# Side-chain changes in a minibinder against Maf

The site on the bacterial septum formation inhibitor Maf posed a mixed chemical problem. A binder had to cover a hydrophobic surface formed by helices and strands, accommodate the arginines and lysines around it, and meet the backbone groups of an exposed strand.

Target sequence: MREISSLGQFILASKSPRRKEILNNIGLNFKVYSSKIDETEFKKYSPKISATLCAEKKAKAVSQVFVNNFIIAADTIVSIKGVILGKPKNEAESYEMLKMLSGKSHKVITGVSVCKKNENLKNLFALLQK

Starting binder, 83 residues: MKKKKRAKKVVVELIEDGNVLGTYEVDEEDFNDSIPPEIVALAALDSYLFQGKSGTVKIKVVVKGKKKIATVELFDEDFEELN

Computed backbone of the complex, before any changes:
Amino acid sequence: MREISSLGQFILASKSPRRKEILNNIGLNFKVYSSKIDETEFKKYSPKISATLCAEKKAKAVSQVFVNNFIIAADTIVSIKGVILGKPKNEAESYEMLKMLSGKSHKVITGVSVCKKNENLKNLFALLQK
Amino acid sequence: MKKKKRAKKVVVELIEDGNVLGTYEVDEEDFNDSIPPEIVALAALDSYLFQGKSGTVKIKVVVKGKKKIATVELFDEDFEELN
Repeated sequence: MREISSLGQFILASKSPRRKEILNNIGLNFKVYSSKIDETEFKKYSPKISATLCAEKKAKAVSQVFVNNFIIAADTIVSIKGVILGKPKNEAESYEMLKMLSGKSHKVITGVSVCKKNENLKNLFALLQK
Repeated sequence: MKKKKRAKKVVVELIEDGNVLGTYEVDEEDFNDSIPPEIVALAALDSYLFQGKSGTVKIKVVVKGKKKIATVELFDEDFEELN
């Protein structure tokens, strides 16, 4: 018996097509539901803390709606020397971001939160690309 | 005297046919053994694909120091632009 299958149906707190595709390929039993949250408040923190707190806020918001499910949320950011880069809104901003990254050391950080309402069990971590 | 704590790292590797495609780390104090390996795979693959990378064979996620393995097949499809 697979350990994850014993946890029931998950809720993915993200509208990201990439994350949905990943979980489908993994074979996870899940459905999608996300809440709108203000993500700008987390840019003041270090990249690790920003990514983890943002993921946590997304997961907690959804756990208030789906009280009997495990909730998965994630937030991925890019930083250069501790400064968080925003997501580009259009092709021009994307080009400028690629120019900024060119020849520079940057970090990709993914924060993940897994939680369930009324459970003491909380999983919150950040994955840092080497 | 109080004992000094040192941060330890859990290393996560994305592996395709024995080749390491990406290496990631997580502070051990943040890494709960009850985390399903599929969730670790999500995080690693999300970071990998975010950069426009792809693969056409099964990719295995290995957590060093703990034998948690998830196998995910990547499809050779265009990465959608960030929403």

No binding was measured, and every structure and outcome described here was computed. In the starting model, the binder's first helix lay across the hydrophobic surface, while its second strand paired with the target's backbone at Leu128 and Lys130. Each step applied changes to the incumbent, the best binder up to that point, and was compared with it.

Step 1. D46L+F75L scored far below the incumbent. Binder Asp46, in the first helix, had formed salt bridges with target Arg18 and Arg19 and a hydrogen bond to Thr76. Leucine can do neither, and in a different pose it lay against target Leu23, Ile72 and Val112. Position 75, in the binder's fourth strand, lost only a marginal contact, so the missing carboxylate was the likelier cause.

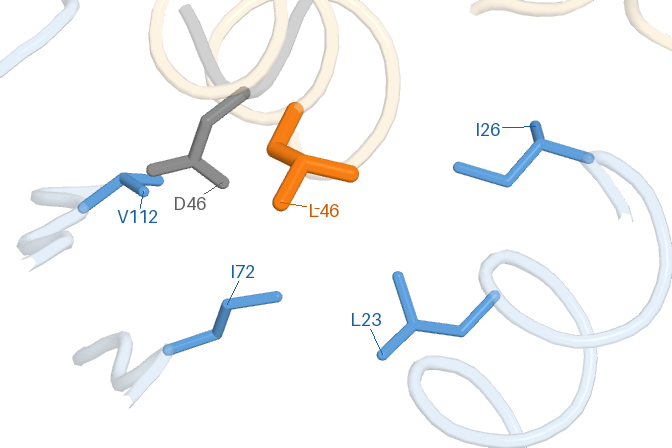
D46L near target Leu23, Ile26, Ile72 and Val112, with the old binder laid onto the new pose, the old side chain gray, the new one orange and target residues blue. Only one of the repeated predictions is pictured each time, with dashes for its possible hydrogen bonds; the discussion ignores those that don't recur across predictions.

Step 2. E25F+D30Q was expected to be a much weaker binder. Glu25, in the binder's second strand, had made a backbone hydrogen bond to target Leu128 and a salt bridge to Lys130; phenylalanine only grazed that strand. Loop residue 30 exchanged its salt bridge to target Lys48 for contact with Lys122. Binder Thr23 also lost its backbone bond, suggesting that the strand pairing had loosened.

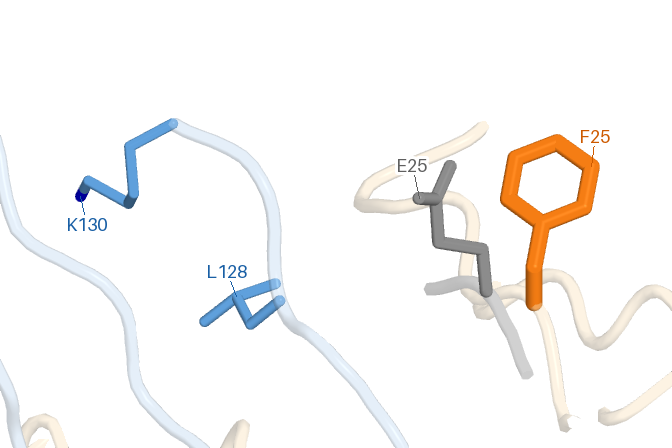
E25F beside target Leu128 and Lys130.

Step 3. The calculation disfavored I35L+E77D. Binder loop residue Ile35 had rested on target Asn123 and Phe125, whereas leucine met Val114. The pose shifted and binder Thr23 lost its bond to target Lys130. Position 77, in the second helix, had no lasting contact in either form, so the altered branching at 35 may have been responsible.

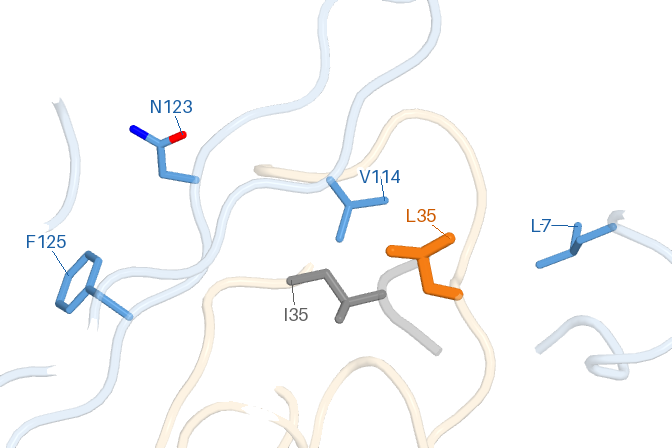
I35L among target Leu7, Val114, Asn123 and Phe125.

Step 4. D27P+L49F+I69K+F75Y was strongly disfavored. Proline in the binder's second strand touched target Phe125 but gave up the salt bridge to Lys48. Proline also lacks a backbone NH and suits strands poorly, which might explain why binder Thr23 again lost its bond. In the first helix, Phe49 kept leucine's contact with target Arg18 but not Ile22. Fourth-strand Lys69 and Tyr75 made no persistent contact.

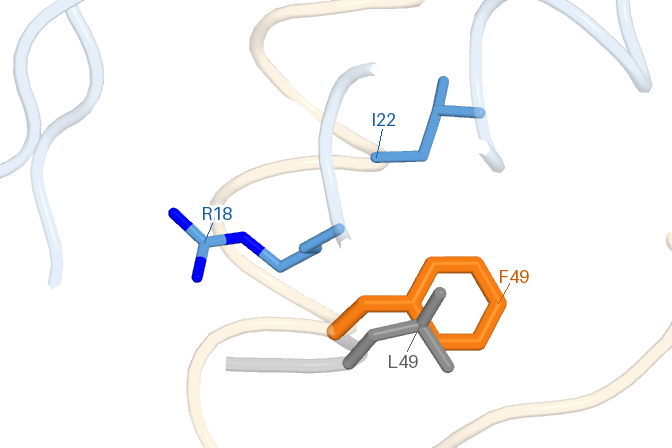
L49F with target Arg18 and Ile22.

Step 5. I39M+V40D+S47A+F75S fell far below the incumbent, and no reliable pose emerged. Ile39, in the binder's first helix, had fitted against target Ile72, Val114 and Phe125, while the other three positions had been peripheral. A flexible methionine there, with a new charge beside it, plausibly suited this nonpolar patch poorly, although no change was isolated.

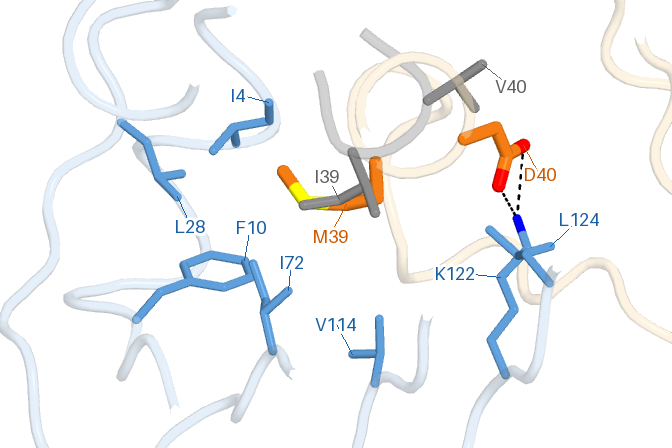
I39M and V40D with target residues including Ile4, Phe10, Ile72 and Val114.

Step 6. S47T+L49G was expected to bind much more weakly, and its placement was uncertain. In the binder's first helix, Ser47 had only brushed the target, but Leu49 had covered target Arg18 and Ile22. Glycine removes that side chain, and both new residues are poor helix formers, so the helix itself may have suffered.

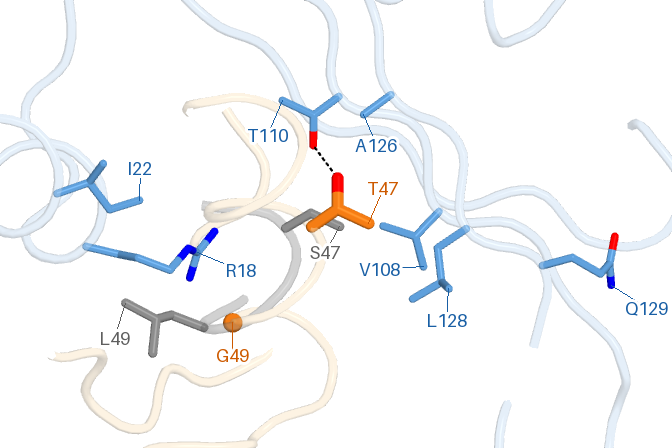
S47T and L49G with target residues including Arg18, Ile22, Val108 and Thr110.

Step 7. L42F+L49F+F50A+F75Y scored above the incumbent and replaced it. In the first helix, Phe42 kept leucine's contacts with target Arg19, Ile22 and Leu23 and also reached Ile72 and Ala74, suggesting that the ring filled spare hydrophobic space. Phe49 retained only target Arg18, Ala50 only Thr76, and Tyr75 had no lasting partner. Binder Ser47 and Gln51 gained hydrogen bonds to target Thr110 and His106, respectively. Credit could not be divided, but L49F and F75Y, both present in step 4, were evidently tolerable here.

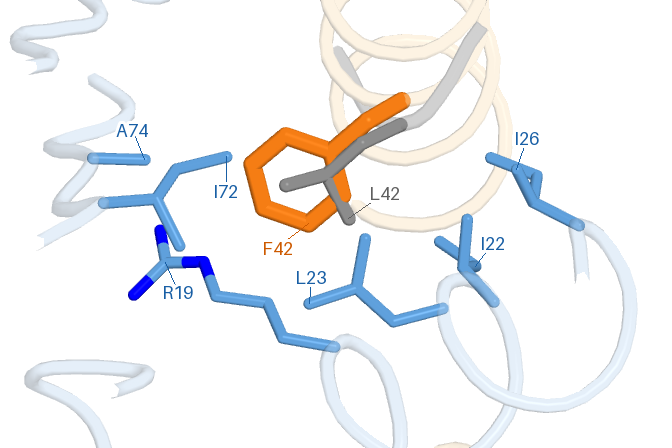
L42F among target Arg19, Ile22, Leu23, Ile26, Ile72 and Ala74.

Step 8. P36W+L45H+D46Y+D78K was heavily disfavored and could not be placed reliably. Binder loop residue Pro36 had touched target Ile4, and first-helix Leu45 had touched Ile22. Lysine at 78, in the second helix, removed an acid lying near target Glu21. Any benefit was presumably outweighed by disturbing those two nonpolar contacts and removing the Asp46 salt bridges.

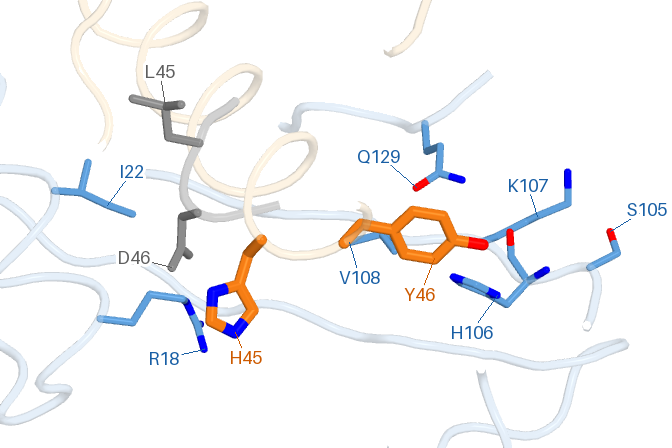
D46Y and L45H, with the variant laid onto the earlier pose, among target residues including Arg18, Ile22, His106 and Val108.

Step 9. A41R+A44D+D46T+L74F scored far lower than the incumbent, again without a dependable pose. The two first-helix alanines had just reached target Ile26 and Leu127, so their replacements brought charges toward hydrophobic side chains. Threonine could not reproduce the ionic pairing of binder Asp46. The effect of replacing fourth-strand Leu74, which had touched target Glu21, could not be separated.

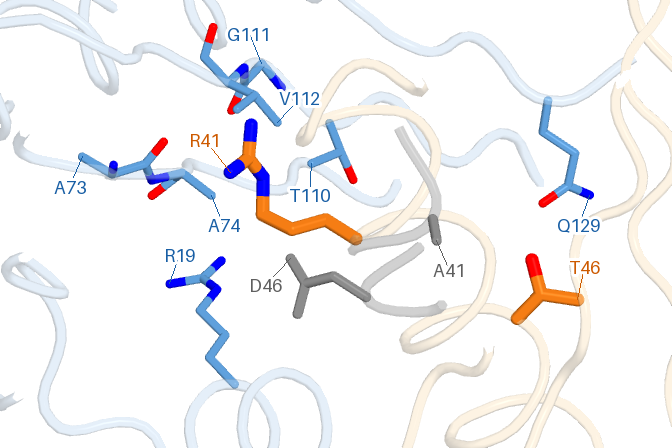
D46T and A41R, with the variant laid onto the earlier pose, among target residues including Arg19, Ala74, Thr110 and Val112.

Step 10. D46W+L74H was expected to be a weaker binder. Tryptophan in the first helix still lay against target Arg19, but both salt bridges and the hydrogen bond to Thr76 disappeared. Binder His74 left target Glu21 and only skimmed Asn25. Bulk at 46 appeared to be an inadequate substitute for charge.

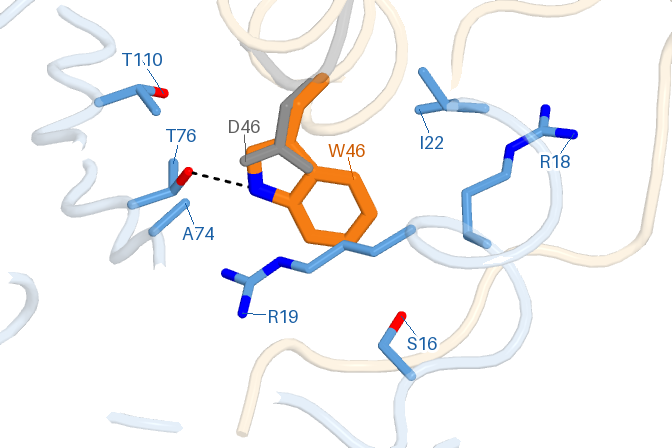
D46W with target residues including Arg18, Arg19, Ile22 and Thr76.

Step 11. D27N+D30E ranked below the incumbent. Both binder aspartates, in the second strand and the following loop, had paired with target Lys48. Neutral Asn27 instead touched target Phe125, and the longer Glu30 met Lys122 without a salt bridge. Reach as well as charge therefore seemed to matter here.

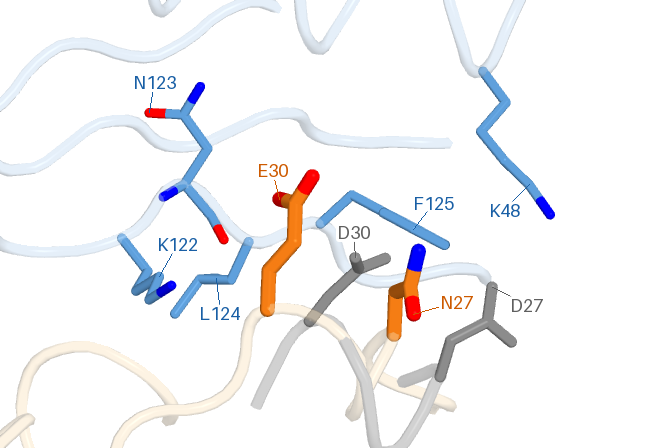
D30E and D27N with target Lys48, Lys122, Asn123, Leu124 and Phe125.

Step 12. The calculation strongly disfavored E25K+D46G+V72I+D78E. Lysine reversed the charge that had paired with target Lys130, and glycine removed the salt bridges to Arg18 and Arg19. The pose shifted, and binder positions 23 and 25 lost their backbone bonds. Binder Ile72 and Glu78 had no lasting contacts, so the two lost ionic anchors offered the simplest explanation.

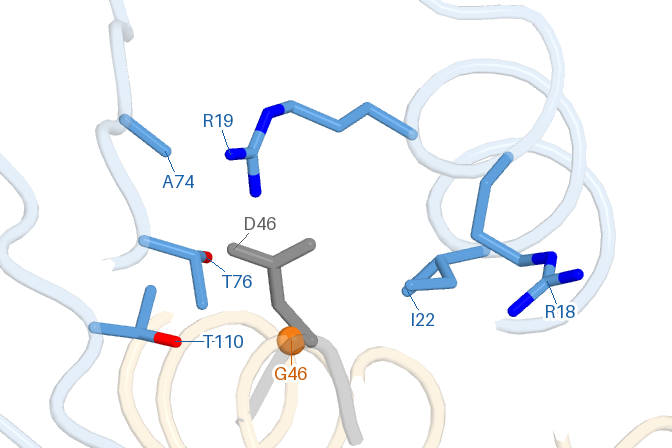
D46G with target Arg18, Arg19, Ile22, Ala74, Thr76 and Thr110.

Step 13. E38R+F42S+A44L+L82E scored far below the incumbent and yielded no trustworthy pose. Serine at 42 removed the ring that had contacted the hydrophobic center of the site, probably leaving a cavity. The other changes may have contributed: first-helix Glu38 had lain against target Ile4 and Ile26, Ala44 near Leu127, and second-helix Leu82 against Pro17.

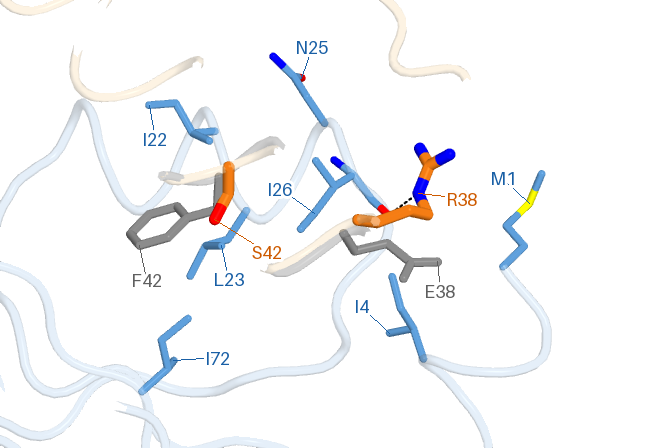
F42S and E38R with target residues including Ile4, Ile22, Leu23, Ile26 and Ile72.

Step 14. Weaker binding was expected for T23F+L45Y. Tyrosine in the first helix preserved leucine's contact with target Ile22. In the second strand, Phe23 lost threonine's backbone bond to target Lys130, and binder Glu25 lost its bond to Leu128 as the pose shifted. Although these bonds involve only the main chain, they appeared sensitive to the side chains present.

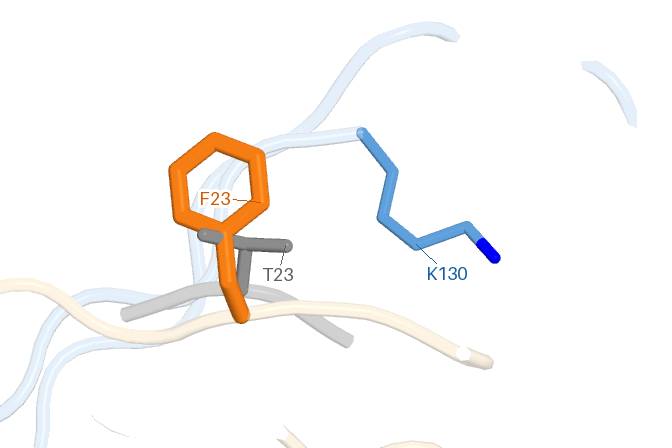
T23F beside target Lys130.

Step 15. Q51T+V72I scored about level with the incumbent, which was retained. Threonine in the first helix traded glutamine's hydrogen bonds to target His106 and Gln129 for nonpolar contact with Val78 and Leu101. Fourth-strand Ile72 lost valine's contact with target Asn25, while binder Asp78 and Phe79 gained one. These exchanges may have roughly canceled.

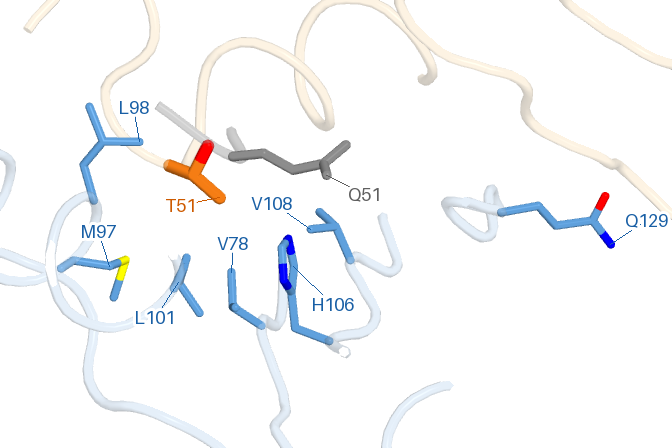
Q51T with target residues including Val78, Leu101, His106 and Gln129.

Step 16. D46Q+S47A+Q51N+D78S was disfavored. Along the binder's first helix, Gln46 hydrogen-bonded to target Arg19 but formed no salt bridge, Ala47 lost the bond to Thr110, and the shorter Asn51 kept Gln129 but lost His106. Binder Ser78 removed the like charge near target Glu21, apparently too little to offset the thinner polar network.

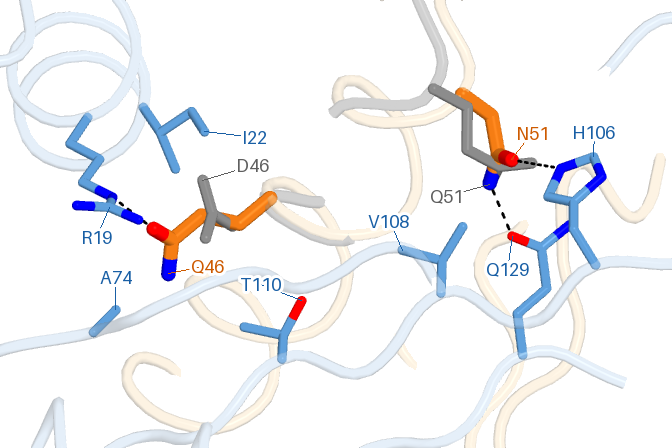
D46Q and Q51N with target residues including Arg19, His106, Thr110 and Gln129.

Step 17. A70S+L74Y was expected to be a much stronger binder and became the incumbent. In the fourth strand, Leu74 had touched target Glu21; tyrosine instead lay against Asn25 and Ile26 and hydrogen-bonded to Asn25. Binder Tyr75 gained a backbone bond to that asparagine, while Val72 and Phe49 regained target Ile26 and Ile22, respectively. Position 70 had no lasting contact before or after, so Tyr74, offering both a ring and a hydroxyl, was the probable but unisolated cause.

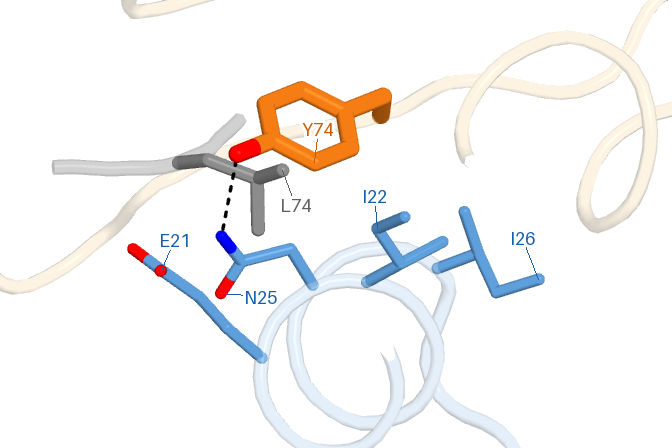
L74Y with target Glu21, Ile22, Asn25 and Ile26, with the old binder laid onto the new pose.

The best design overall carried L42F+L49F+F50A+A70S+L74Y+F75Y, from steps 7 and 17. It scored far above the starting binder, and its interface was predicted with confidence.

Final binder sequence: MKKKKRAKKVVVELIEDGNVLGTYEVDEEDFNDSIPPEIVAFAALDSYFAQGKSGTVKIKVVVKGKKKISTVEYYDEDFEELN

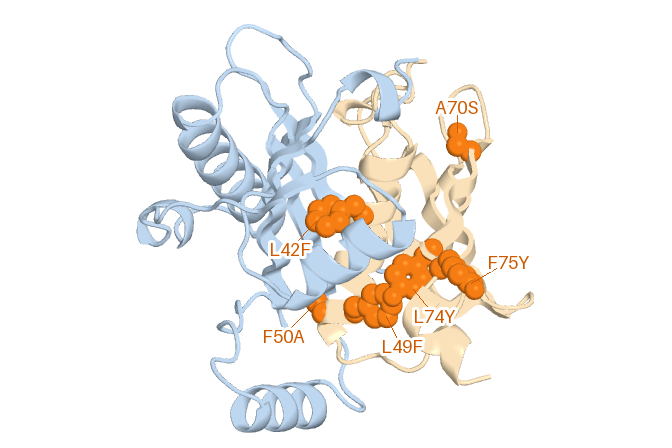
The final complex, with the target pale blue, the binder pale orange and side chains that differ from the start as orange spheres.

For this target, the predictions favored a hydrophobic center held by well-placed acids. The center comprised binder Ile35, Ile39 and Leu45, with an aromatic ring at 42 reaching target Leu23, Ile72 and Ala74. Around it, binder Asp46 paired with target Arg18 and Arg19, Asp27 and Asp30 with Lys48, and Glu25 with Lys130. Backbone bonds secured two edges: binder Thr23 and Glu25 along the target's last strand, and Tyr75 at target Asn25, where Tyr74 added aromatic contact and a hydrogen bond. Position 51 accepted either glutamine or threonine.

The predictions disfavored every variant lacking Asp46, although each carried other changes too. They also argued against removing the other paired acids, putting phenylalanine or proline into the pairing strand, and placing glycine, a small residue at 42, or new charges facing the hydrophobic surface in the first helix.